Engineer: The surface this binder covers, on a Mop domain-containing protein from Planctomycetota, is a patch of hydrophobic strand residues bordered by lysines and acidic side chains.

The target is: MANKLCGTIVAITQGHIHAHIKILWKEIPLNVIITRASCEDMHLLAGDTISVLIKGTDIMIAKAFSGMLSARNRARGMVRQIIQGDVLSKIYVESQGDMLYAIITNASLEEMGIKEGDEITAIVKSTELILSKGV

The starting minibinder is: VTNEEILEFLIDHADDEAFYKDENGESQREFILRKFSEKFGEPSDEIIKIINDFIADDLTSESLQKLASKLF

Analyst: Binder helix 1 runs across target K4, L53, K55 and L88, while helix 4 covers target I130 and S38. All structures and binding effects here are computed, plausible guesses rather than measurements.

Engineer: What do the binder mutations L7K, D16P, A18L and L64P do?

Analyst: They are predicted to be severely damaging, leaving no reliable pose. L7 rested on target L53, D16 paired with target K90, and L64 lay against target K55 and I130. Prolines may disrupt both helices, and lysine suits a hydrophobic contact poorly.

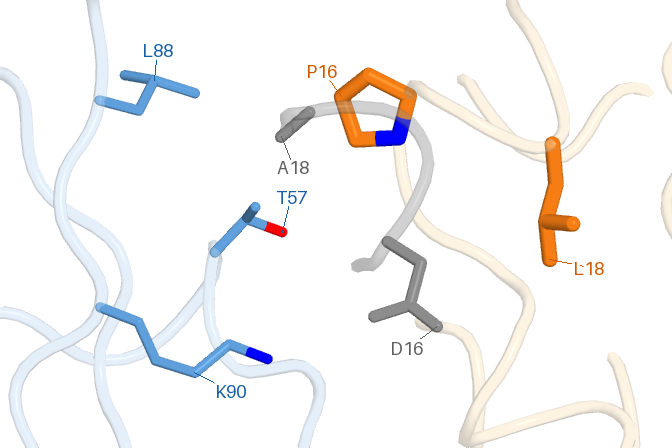
D16P and A18L overlaid on the earlier pose near target T57, L88 and K90, with old side chains gray, new ones orange and target residues blue. Throughout, dashed lines are the polar contacts of just the one model drawn; the discussion ignores those that don't recur across predictions.

Engineer: And E8D with Q65R?

Analyst: Predicted binding weakens, and the placement becomes uncertain. E8 formed a salt bridge with target K4, while Q65 hydrogen-bonded to the backbone of target L131. Aspartate may fall short, or arginine may fit badly.

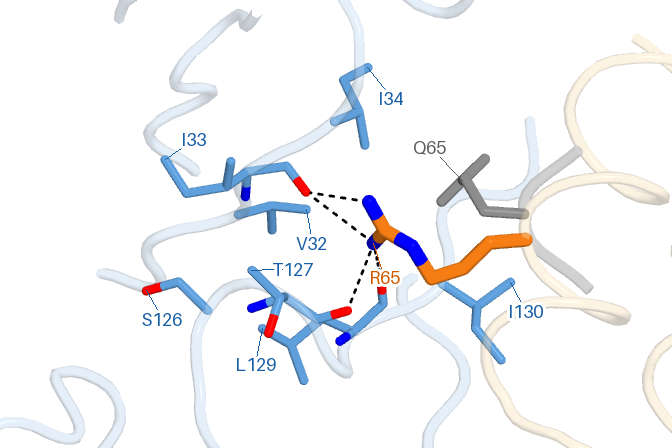
Q65R near target I34, L129 and I130.

Engineer: What about D12G and F72H?

Analyst: The pair is predicted to be tolerated, and the start remains the running best. Glycine loses hydrogen bonds to the backbone of target M1 and A2, and histidine leaves target S132 and K133, so those contacts seem dispensable.

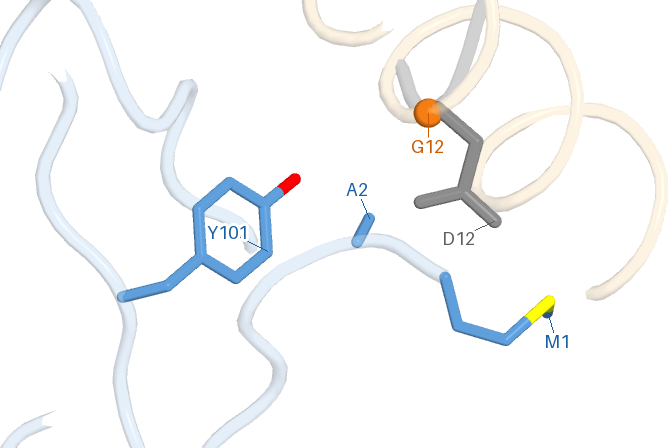
D12G beside target M1, A2 and Y101.

Engineer: How do I11V, I48K, D58G and K70R fare?

Analyst: This variant is predicted to be advantageous and becomes the running best. Of these positions, only 11 steadily touches the target, with valine keeping A2, L53 and K55 but losing I130. Binder L7 gains target S132 and binder A14 gains target K55, perhaps because the helix settles closer, though no mutation can be credited alone.

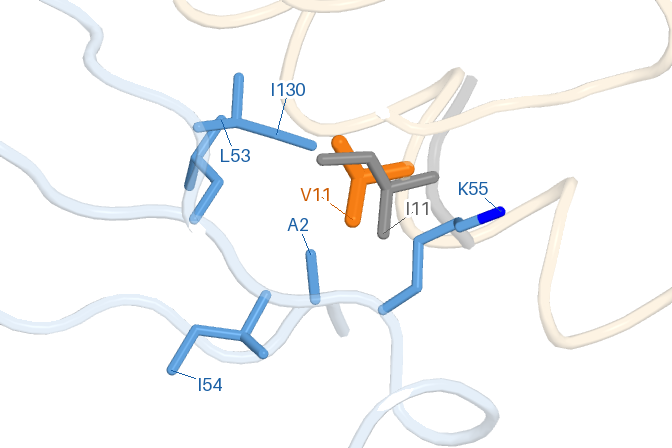
I11V among target A2, L53, K55 and I130.

Engineer: On that background, S61D and S69D?

Analyst: They are predicted to weaken binding greatly. S61 hydrogen-bonded to target D58 and E128; aspartate puts a negative charge beside both. Binder D69 keeps the bond to target S38 but approaches target D41. Repulsion probably outweighs the new salt bridge from binder D61 to target K55.

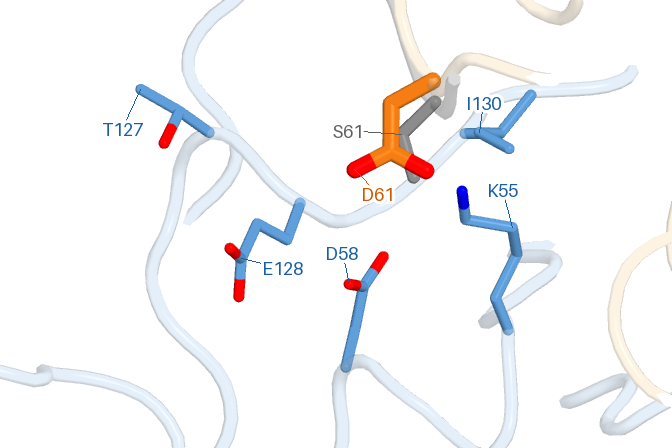
S61D near target K55, D58 and E128.

Engineer: What happens with V11W, D15N and F19E?

Analyst: The prediction is heavy damage, with no dependable placement. Tryptophan may crowd valine's site. Asparagine may disturb D15's hydrogen bonds to target Y101 and the backbone of target G56 and T57. Glutamate brings charge where F19's ring lay against target L88 and I103.

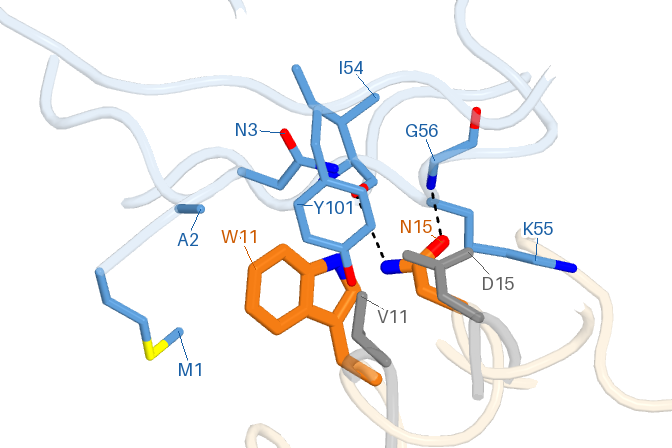
V11W and D15N near target A2, K55, G56 and Y101.

Engineer: And E8N, V11L, K21T and F72P?

Analyst: Modelled binding is much weaker. Binder positions 8 and 21 lose salt bridges to target K4 and D86, respectively. Leucine misses target L53, and proline gives up all of F72's packing. Any of these losses could contribute.

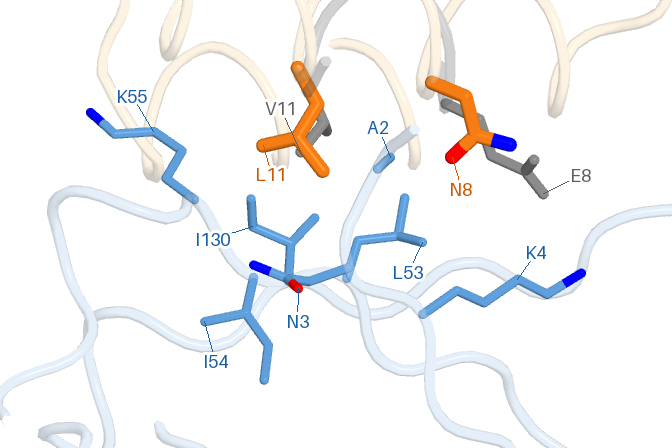
V11L and E8N beside target A2, K4, L53 and K55.

Engineer: What of L7S with Q65A?

Analyst: These are predicted to be very damaging, and no trustworthy pose emerges. L7 covered target L53 and S132, while Q65 lay along target I34, I130 and L131. The small replacements probably sacrifice that packing, and alanine cannot supply glutamine's hydrogen bond.

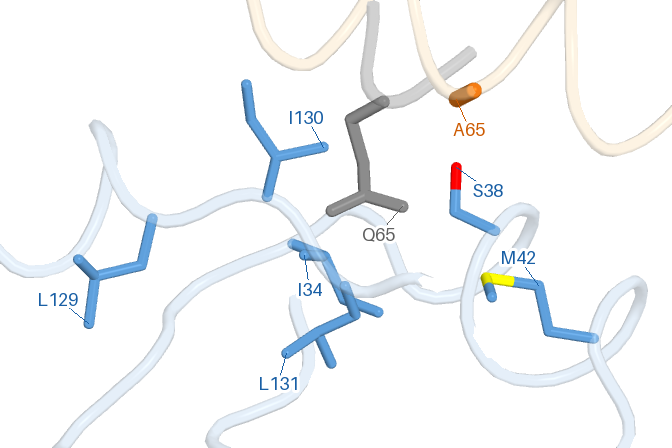
Q65A overlaid on the earlier pose near target I34, I130 and L131.

Engineer: How about D15E and S69M?

Analyst: Binding is expected to weaken sharply, with the pose unresolved. Glutamate keeps the charge but may overshoot D15's backbone partners, target G56 and T57. Methionine lacks the hydroxyl suited to bonding with target S38.

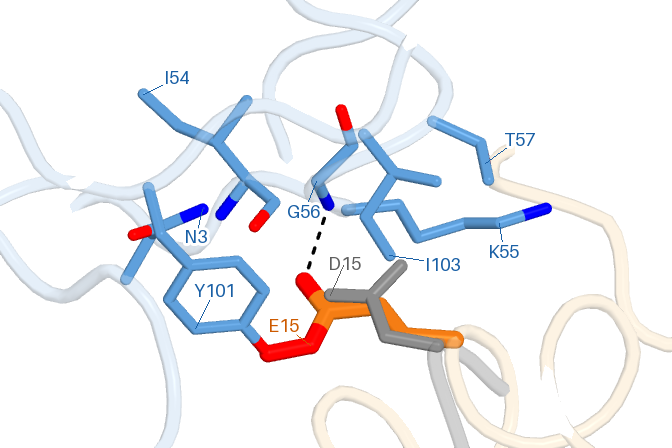
D15E near target G56, T57 and Y101.

Engineer: L7F together with S61H?

Analyst: That variant is predicted to be highly damaging and has no clear placement. Rings may be too bulky where L7 met target L53, or where S61 fitted against target E128 and I130.

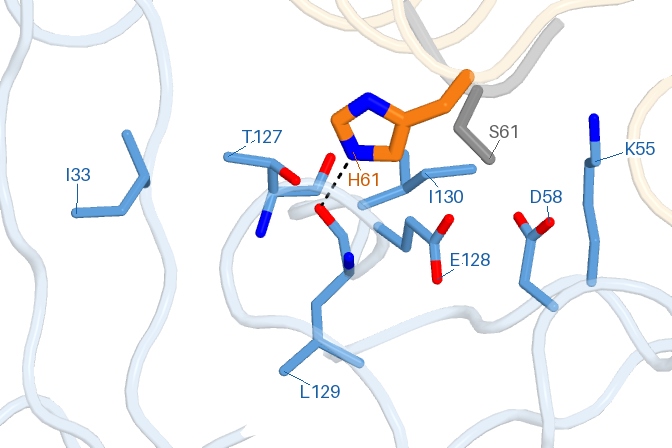
S61H among target D58, E128 and I130.

Engineer: And S61H with S69L?

Analyst: Again, predicted binding is far weaker and the pose uncertain. The shared histidine is a suspect, but it never appears alone, and leucine also removes the hydroxyl facing target S38.

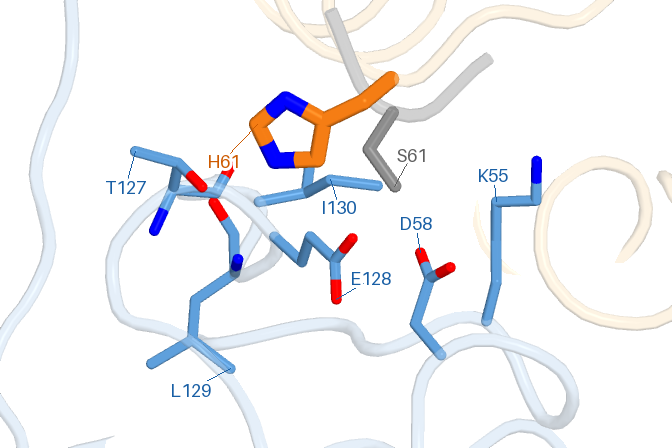
S61H beside target K55, T127 and E128.

Engineer: What do I47V and L67I do?

Analyst: They are predicted to strengthen binding, and both enter the running best. Neither position, in helices 3 and 4, steadily touches the target before or after, and binder Q65 loses packing against target L131. The contacts do not explain the gain.

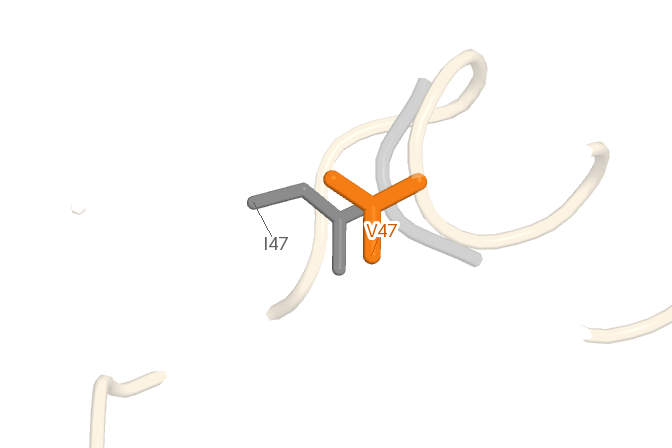
I47V, with no target residue close enough to draw.

Engineer: What about K21G, S37R and L64A?

Analyst: The set is predicted to be advantageous and is carried forward. Alanine keeps target I130 but releases target K55, while binder V11, F19 and Q65 gain packing on target I130, I83 and L131, respectively. Binder position 37 stays out of contact. K21's salt bridge and S61's hydrogen bonds disappear, so a better nonpolar fit may compensate, though the cause is not isolated.

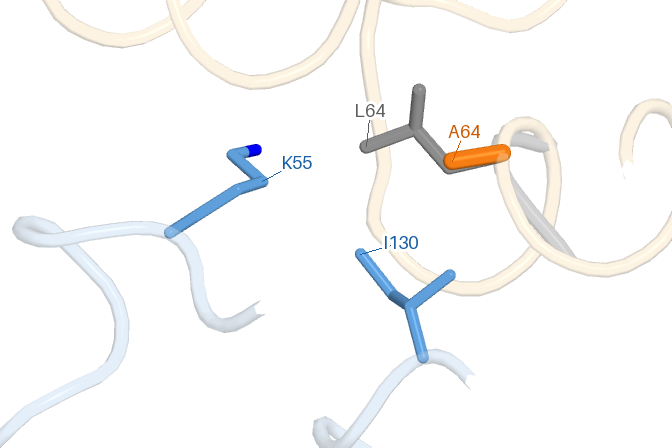
L64A beside target K55 and I130.

Engineer: And D16G with F72M?

Analyst: Weaker binding is predicted. D16 only grazed target K90, and methionine keeps target M42 and K133 while losing S132. Binder V11 also loses target A2, and binder D15 loses target K55, although other contacts form. Since histidine was tolerated at 72, glycine loosening helix 1 is a plausible cause.

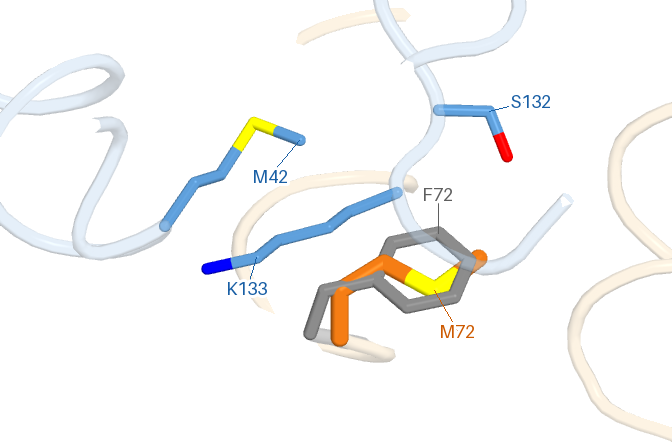
F72M near target M42, S132 and K133.

Engineer: How do S61D and S69D fare on the present running best?

Analyst: They are still predicted to be severely damaging, now without a credible pose. S61 had already lost its hydrogen bonds, which points toward charge repulsion or crowding at one or both serine sites.

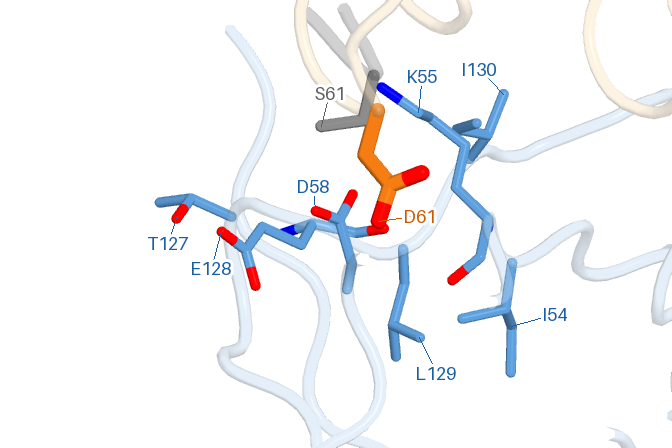
S61D overlaid on the earlier pose near target D58, E128 and I130.

Engineer: What of D22N and S63A?

Analyst: Predicted binding strengthens, making this the running best. Neither site has a steady target contact in either form, and binder Q65 again loses packing on target L131. Alanine might stabilize helix 4, but the interface offers no explanation.

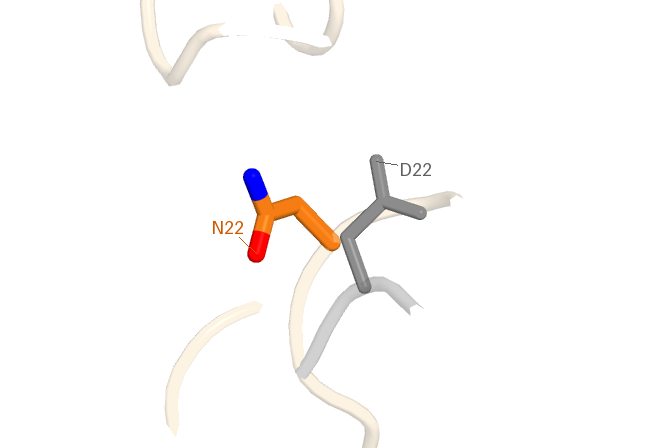
D22N, with no target residue near enough to show.

Engineer: And A18R, F19Y and Q65D?

Analyst: Together they are predicted to weaken binding greatly. Arginine, like alanine, only brushes target T57 and L88. Tyrosine bonds to the backbone of target I83 but loses packing there and on target G85. Aspartate loses Q65's packing and its bond to target L131, plausibly because it is too short.

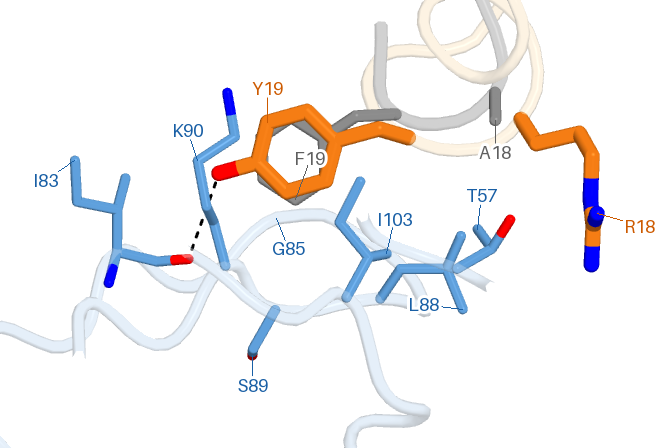
F19Y and A18R near target T57, I83, L88 and K90.

Engineer: Which design is best overall?

Analyst: The one carrying I11V, K21G, D22N, S37R, I47V, I48K, D58G, S63A, L64A, L67I and K70R. It is predicted to be far more advantageous than the start, with a confidently modelled interface.

Its sequence is: VTNEEILEFLVDHADDEAFYGNENGESQREFILRKFREKFGEPSDEVKKIINDFIADGLTSEAAQKIASRLF

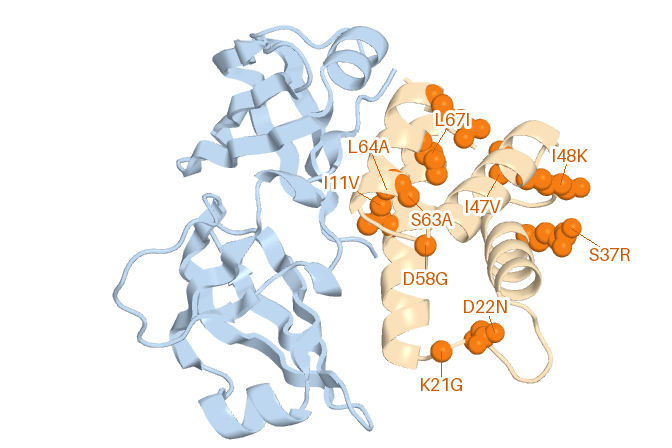
The final complex, with the target pale blue, the binder pale orange and side chains that differ from the start as orange spheres.

Engineer: What does this target want from a binder?

Analyst: The mutations come in groups, so individual preferences are inferences. On helix 1, the predictions favor modest hydrophobic side chains, L7 and V11, over target L53, with glutamates E4 and E8 reaching target K4. They favor the short acid D15 at the target's G56 and T57 backbone, and the nonpolar ring of F19 against target L88 and I103.

On helix 4, they favor small, neutral S61 and A64 at target I130, Q65 long enough to bond with target L131, and the S69 hydroxyl at target S38. Binder positions 12 and 72 allow some latitude. The predictions disfavor prolines within the contact helices, bulk at 11, 61 or 69, replacing Q65, and acids facing target D41, D58 and E128.